# Reading a minibinder interface against a Campylobacter DUF5666 protein

An arginine sits on a strand of the DUF5666 domain-containing protein from Campylobacter, with glutamates and a patch of leucines nearby. This mixed surface is the target for a 92-residue minibinder, which we follow through a ranked series of mutants. The structures and outcomes all come from computer modelling of the interface, with nothing measured in a lab.

Target sequence: MRKIFVLISVCGAFFGGDLKLDFVSGDGLNLMINSKNYLALEKPCAGWKTGDEIEIIDGDKNAKCLEAVVLNLKTKTTCRLLCDAK

Starting binder: SEEEVKRTLERAANTFVAQVKRLVEAKRAGDERAAGGLEFDALQLLRAMKEMIAELDKRYVERLVERVFREHGVGPGDHPLLRRLAEIVEAN

The predicted pose of the binder on its target:
Amino acid sequence: MRKIFVLISVCGAFFGGDLKLDFVSGDGLNLMINSKNYLALEKPCAGWKTGDEIEIIDGDKNAKCLEAVVLNLKTKTTCRLLCDAK
Amino acid sequence: SEEEVKRTLERAANTFVAQVKRLVEAKRAGDERAAGGLEFDALQLLRAMKEMIAELDKRYVERLVERVFREHGVGPGDHPLLRRLAEIVEAN
């Protein structure tokens, strides 16, 4: 009998699946992530709840963040945010 | 990059005007809790825009804000927060 081993090369596949929404206002416009304040751009983060599991899928990770796109893993929706410039 | 700041400022300006409109509607409806939250958020946007405006050419920012106001059908005389943005642009 043949043993088949599939070796899958994992290229930078670490997911940051332990990031949580620290706070979201009732209207979905004001958010807190990692003790930093964010404001929704264009439209509210509708249906998002404090404690939801999230992932930053676009945005500068350096000291100067301007915009971020955040995926909510529970609702399967994204939100575009203005970063805390400070 | 300068192009990223321009795009973000445009998005922030559009969001700011939309939030001022929501603030006006909340006040008209007598919903003071919602109005307070909307005003707080609009003020935070305004502070962030002031920082971005300081990084950009004054003529570009003037034209951008004029276009955003025109597209939303508002002017600086329509609300103190809209006037405040116009003043920030002029002072830059």
């Amino acid at each position: 009998m043949r043993k088949i081993f599939v070796l899958i090369s994992v290229c930078g596949a670490f997911f940051g699946g332990d990031l949580k929404l620290d706070f979201v206002s009732g209207d979905g416009l004001n958010l807190m992530i990692n003790s930093k304040n964010y404001l929704a751009l264009e439209k509210p983060c509708a249906g998002w709840k404090t404690g939801d599991e999230i992932e930053i899928i676009d945005g500068d990770k350096n000291a100067k963040c301007l915009e971020a796109v955040v995926l909510n893993l529970k609702t399967k929706t994204t939100c575009r945010l203005l970063c805390d410039a400070k | 990059s300068e192009e990223e700041v321009k795009r973000t400022l445009e998005r922030a300006a559009n969001t700011f005007v939309a939030q001022v409109k929501r603030l006006v509607e909340a006040k008209r409806a007598g919903d003071e809790r919602a109005a307070g939250g909307l005003e707080f958020d609009a003020l935070q946007l305004l502070r962030a825009m002031k920082e971005m405006i300081a990084e950009l050419d004054k003529r570009y920012v003037e034209r951008l804000v004029e276009r955003v106001f025109r597209e939303h059908g508002v002017g600086p005389g329509d609300h103190p927060l809209l006037r405040r943005l116009a003043e920030i642009v002029e002072a830059n």

On the binder's first helix, R11 lies close to that arginine, target R80, and forms salt bridges with target E42 and E67. On its second helix, Q44 and L45 rest against target L39. Each mutant is made from the incumbent, the best design so far, and compared with it. Replacements are always in the binder.

## F to V at position 40

Replacing F with V at position 40 leaves the ranking about the same. On the second helix, F40 only grazes target N30, and valine makes no lasting contact, so there seems little to lose. Binder Q44 gains a hydrogen bond to target N37, but the starting design remains the incumbent.

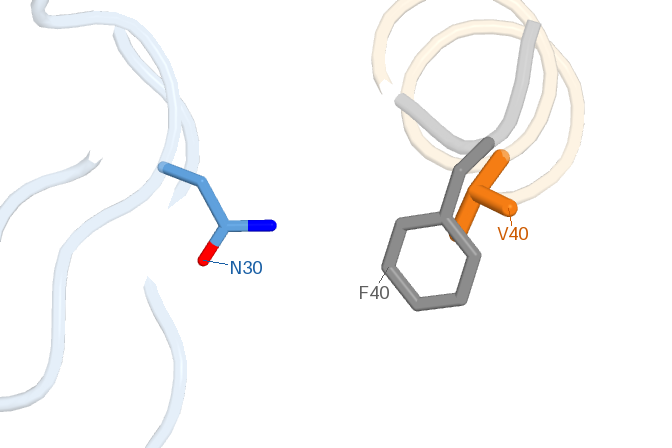
F to V at position 40, with the old side chain in gray, the new one in orange and target N30 in blue. The close-ups each come from a single predicted structure, whose polar contacts are dashed; the description keeps to bonds found in a majority of the models.

## V to I at position 24

V to I at position 24 makes no appreciable difference to predicted binding. Neither side chain keeps in touch with the target from this part of the first helix, and the replacement is not kept.

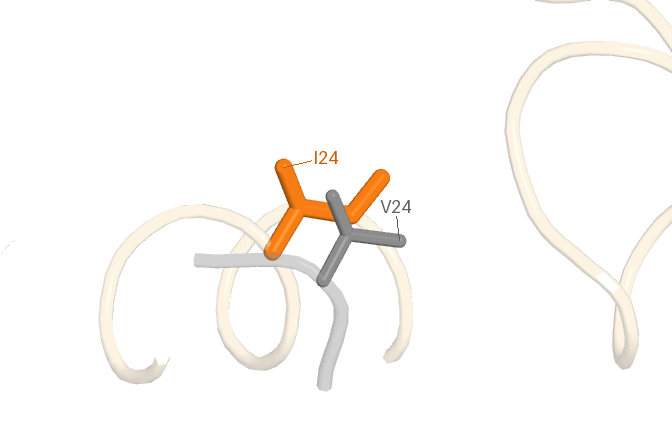
V to I at position 24, with no target residue near enough to draw.

## T to F at position 15

The mutant with T to F at position 15 is predicted to bind worse. From the first helix, threonine touches target L41 and hydrogen bonds to the backbone of E42. Phenylalanine spreads further, reaching target L29, A40 and K43 too, but has no hydroxyl. The wider contact apparently cannot repay the lost bond, so T15 stays.

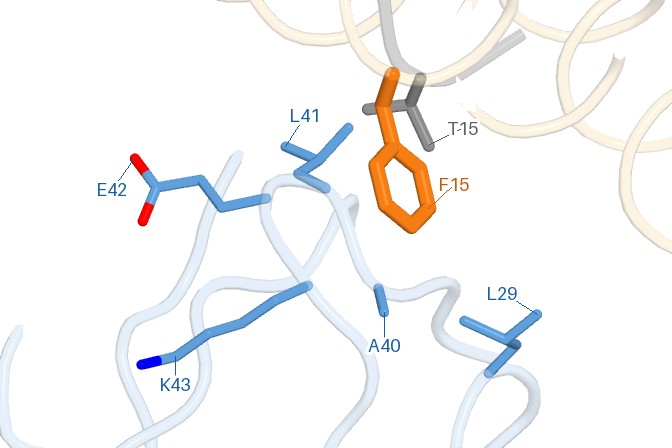
T to F at position 15, with target L29, A40, L41, E42 and K43.

## L to F at position 45 and A to V at position 48

Together, L to F at position 45 and A to V at position 48 are predicted to make binding far tighter. Both lie on the second helix. F45 keeps the contact with target L39 and adds L41 and L82, while V48 settles against target L82, which alanine hardly reaches. Binder D41 also comes to rest on target L39.

Fuller burial of the target's leucines is a plausible explanation, although this comparison cannot divide the credit between the replacements. The double mutant becomes the incumbent.

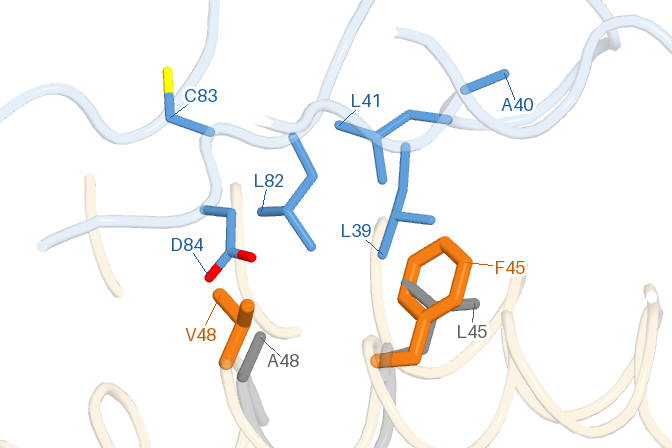
L to F at position 45 and A to V at position 48, with target residues including L39, L41 and L82.

## T to W at position 15

T to W at position 15 ranks far lower and is discarded. The mutant cannot be placed reliably on the target, so there are no new contacts to read. Tryptophan is probably too bulky for the spot where threonine meets target L41 and the E42 backbone.

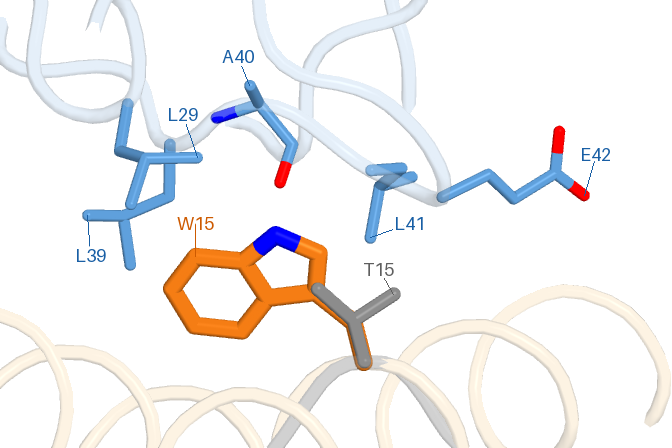
T to W at position 15, overlaid on the incumbent's pose, with target L29, L39, A40, L41 and E42.

## F to V at position 45

With F to V at position 45, the design is predicted to bind better. Valine retains target L39 but gives up L41 and L82. Elsewhere, binder D41 moves from target L39 to L29, and binder Q19 also reaches L29. The smaller side chain may let the helices seat more comfortably. This mutant, carrying V45 and V48, takes over as incumbent.

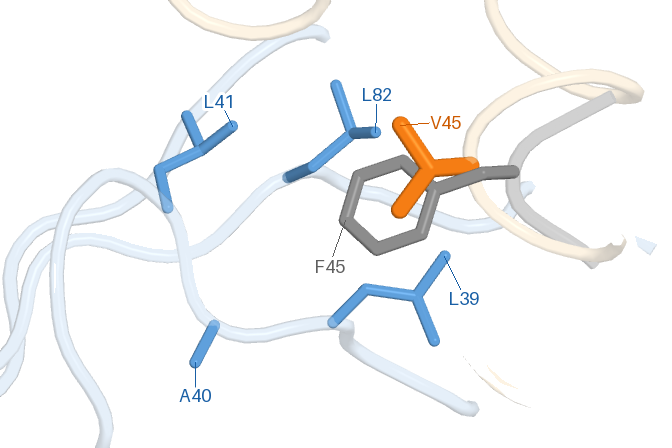
F to V at position 45, with target L39, A40, L41 and L82.

## L to Y at position 38 and R to L at position 47

Combining L to Y at position 38 with R to L at position 47 is disfavored by the calculation. Position 38, on the second helix, only skims the target with either residue, whereas L47 loses arginine's salt bridge to target D84. Binder R11 also loses its bridge to target E42, and binder Q19 and D41 leave target L29, although binder N14 gains a hydrogen bond to E42.

The missing charge pairs could explain the drop, but neither replacement is tested alone. Both are set aside.

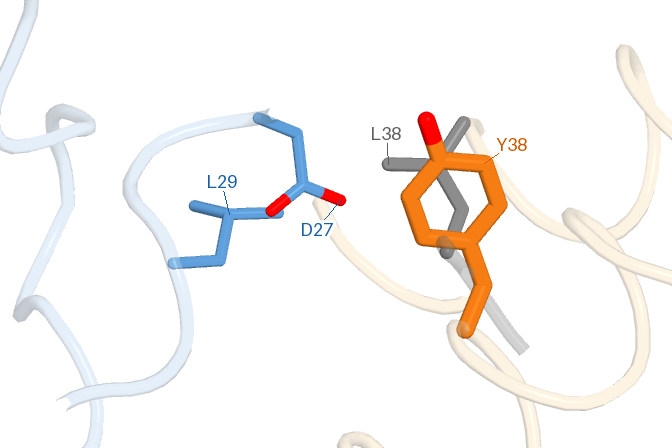
L to Y at position 38, with target D27 and L29.

## V to N at position 48

V to N at position 48 is expected to give a much weaker binder. Valine lies against target L82 and D84. Asparagine keeps L82 and hydrogen bonds to the backbone of target A85, but other contacts rearrange, and binder V45 parts from target L39. Burying a polar amide beside leucine may cost more than the new bond returns. V48 is retained.

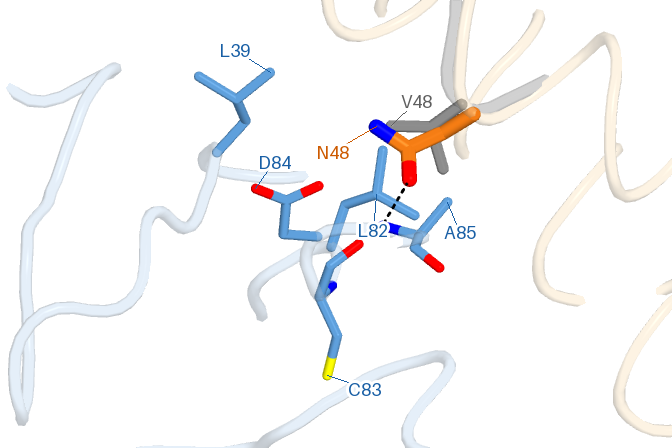
V to N at position 48, with target L39, L82, C83, D84 and A85.

## G to R at position 37

G to R at position 37 ranks lower. Arginine could in principle pair with target D27, but like glycine it merely brushes that residue from the second helix. Binder Q19 loses touch with target L29, though the contacts offer no clear explanation. The incumbent stands.

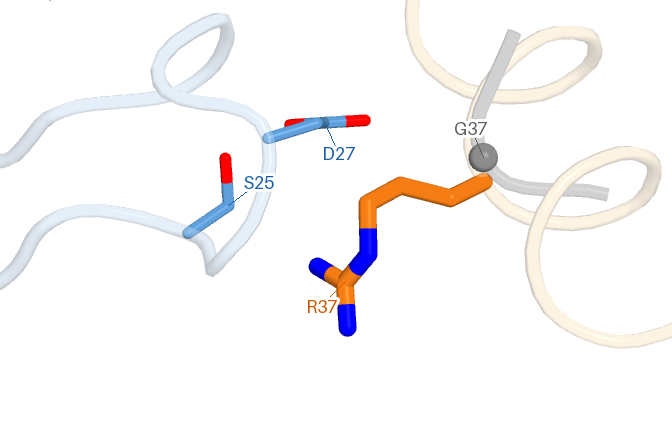
G to R at position 37, with target S25 and D27.

## T to N at position 8

Predicted binding falls sharply with T to N at position 8. On the first helix, threonine nestles against target E67 and hydrogen bonds to it, while the mutant has no dependable bound structure. Asparagine can form hydrogen bonds too, which suggests that threonine's shape and reach matter as well as its polarity. T8 stays.

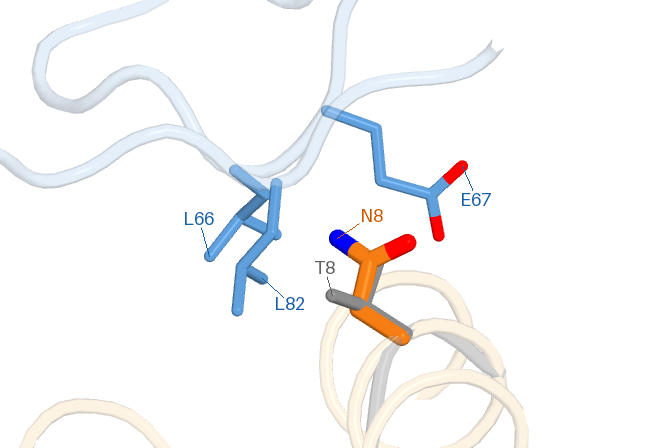
T to N at position 8, superimposed on the incumbent's pose, with target L66, E67 and L82.

## A to Q at position 12

The calculation strongly disfavors A to Q at position 12. Alanine, on the first helix, makes only glancing contact with target L41 and L82, and with glutamine the binder's placement becomes uncertain. A light contact need not mean spare room: the longer, polar side chain may not fit beside these leucines. Alanine is kept.

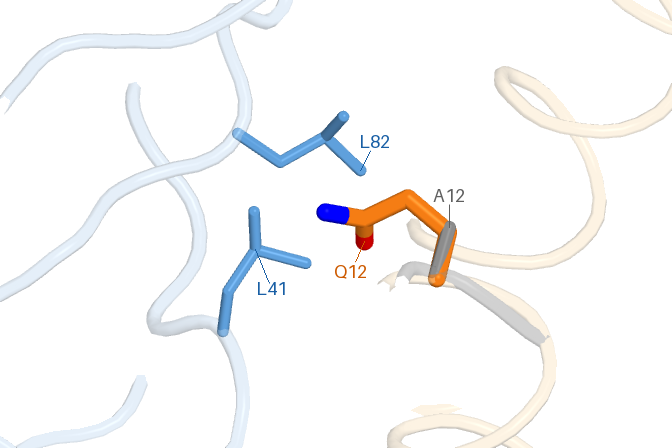
A to Q at position 12, laid over the incumbent's pose, with target L41 and L82.

## T to R at position 8 and R to N at position 47

A mutant carrying T to R at position 8 and R to N at position 47 is predicted to bind far worse. It removes the side chains that hydrogen bond to target E67 and pair with target D84, and no trustworthy arrangement emerges. Either loss or both could be responsible. Neither replacement goes forward.

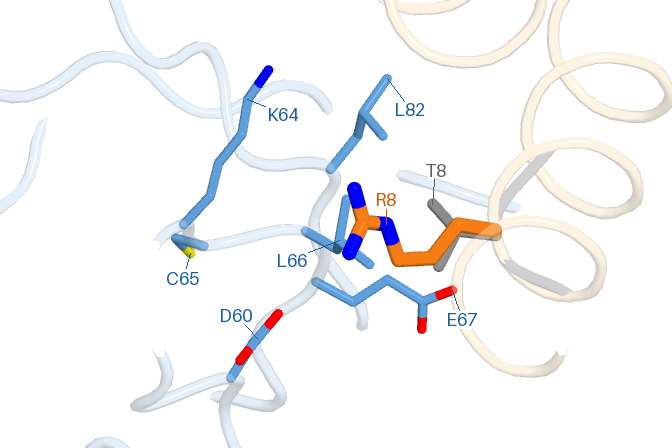
T to R at position 8, overlaid on the incumbent's pose, with target residues including K64, L66 and E67.

## V to M at position 48 and N to Q at position 92

V to M at position 48, paired with N to Q at position 92, ranks far below the incumbent. Methionine keeps target L82 and D84 and adds C83, but binder Q44 and V45 come away from target L39, and binder Q19 from target L29. Position 92, at the binder's tail, has no persistent contact either way.

The long methionine may prop the interface open, though its effect is not isolated. The pair is dropped.

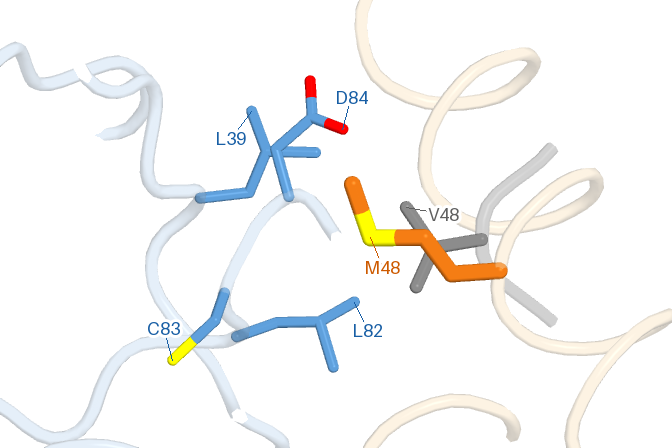
V to M at position 48, with target L39, L82, C83 and D84.

## V to I at position 45

After V to I at position 45, the design is predicted to bind more weakly. Isoleucine meets target L82 in place of L39. Binder V48 loses target D84, and binder Q19 and D41 lose target L29. One extra carbon seems enough to shift how the helix sits, so V45 remains.

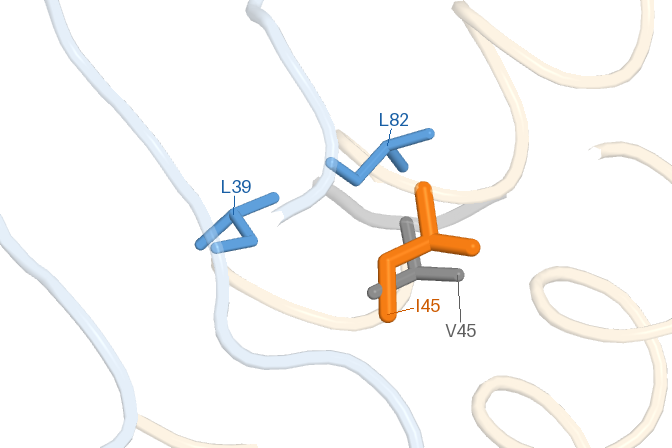
V to I at position 45, with target L39 and L82.

## D to S at position 41

D to S at position 41 is expected to make a stronger binder. Both residues contact target L29 from the second helix, and binder Q19 loses its contact there, so added packing does not explain the gain. In the starting design D41 lies near target D27, and a neutral serine may relieve repulsion between these acids. S41 joins V45 and V48 in the new incumbent.

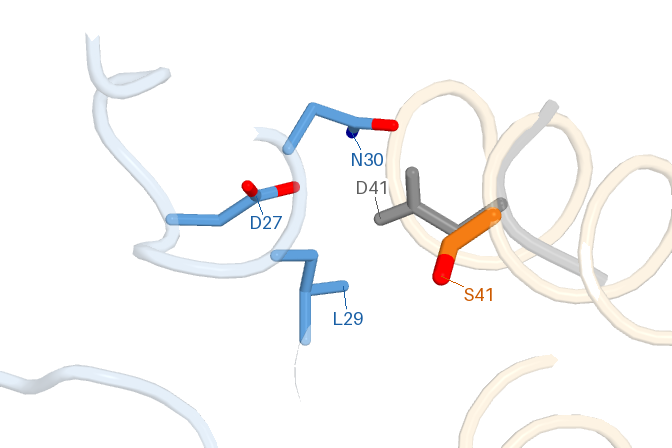
D to S at position 41, with target D27, L29 and N30.

## R to Q at position 11

R to Q at position 11 brings a large fall in predicted binding. Arginine forms salt bridges with target E42 and E67, while neutral glutamine only brushes target L41, E67 and R80. Binder T8 loses its hold on E67 as well. The bridges appear to outweigh any repulsion from target R80, and R11 is kept.

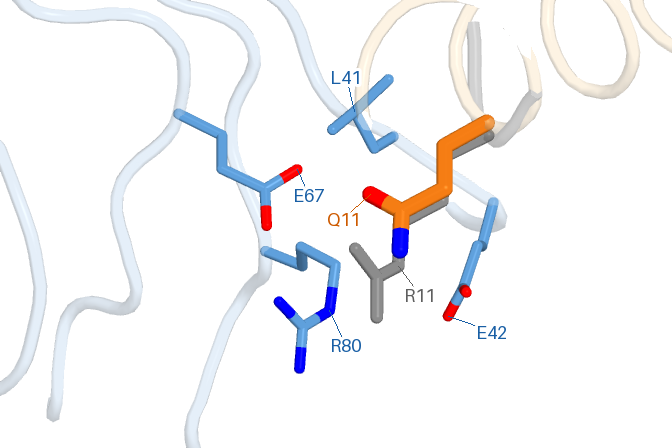
R to Q at position 11, with target L41, E42, E67 and R80.

## A to Q at position 34

A to Q at position 34 ranks about level with the incumbent, which stays in place. Neither residue consistently engages the target from this part of the second helix, which fits the neutral result.

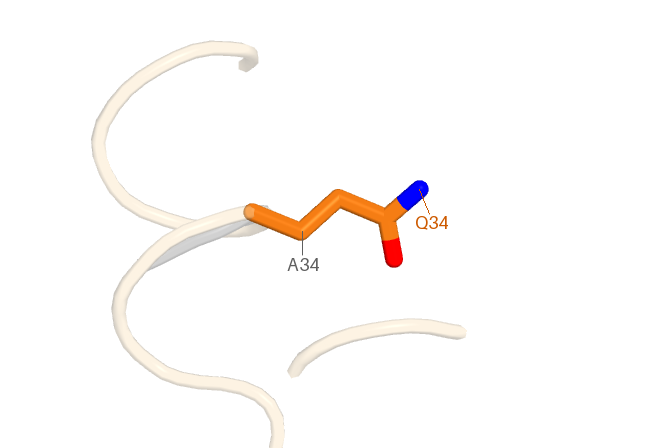
A to Q at position 34, with no target residue close enough to show.

## The resulting design and what the target favors

The best design overall carries D to S at position 41, L to V at position 45 and A to V at position 48. It ranks far above the start, and its interface is predicted with confidence.

Final binder: SEEEVKRTLERAANTFVAQVKRLVEAKRAGDERAAGGLEFSALQVLRVMKEMIAELDKRYVERLVERVFREHGVGPGDHPLLRRLAEIVEAN

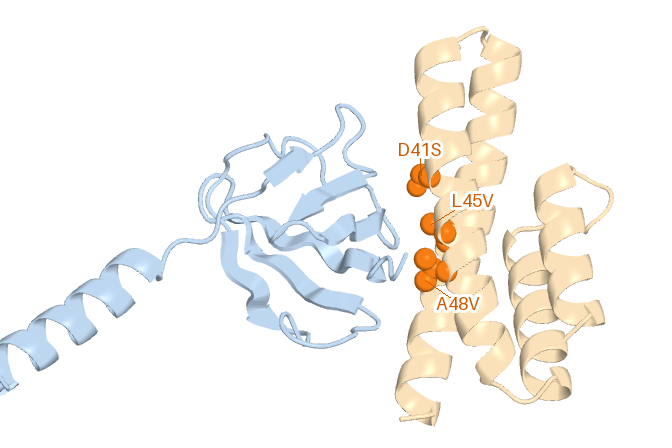
The whole final complex, with the target in pale blue, the binder in pale orange and the side chains that differ from the start as orange spheres.

On the binder's first helix, the predictions favor precise polar contacts: threonine at 8 for target E67, arginine at 11 for target E42 and E67, and threonine at 15 for the E42 backbone. They also prefer a small alanine at 12, facing target L41 and L82.

On the second helix, they favor compact side chains against the target's leucines: a neutral serine at 41 on L29, valine at 45 on L39 and valine at 48 on L82. Binder Q44 adds contact with target L39, and binder R47 pairs with target D84, though its separate contribution is untested.

The predictions argue against aromatic bulk at 15, glutamine at 12, arginine at 37, asparagine at 8 or 48, and loss of the positive charge at 11. At 45 they prefer valine to the larger isoleucine and phenylalanine. Overall, they favor keeping the first helix's hydrogen bonds and salt bridges while covering the target's leucines with side chains of modest size.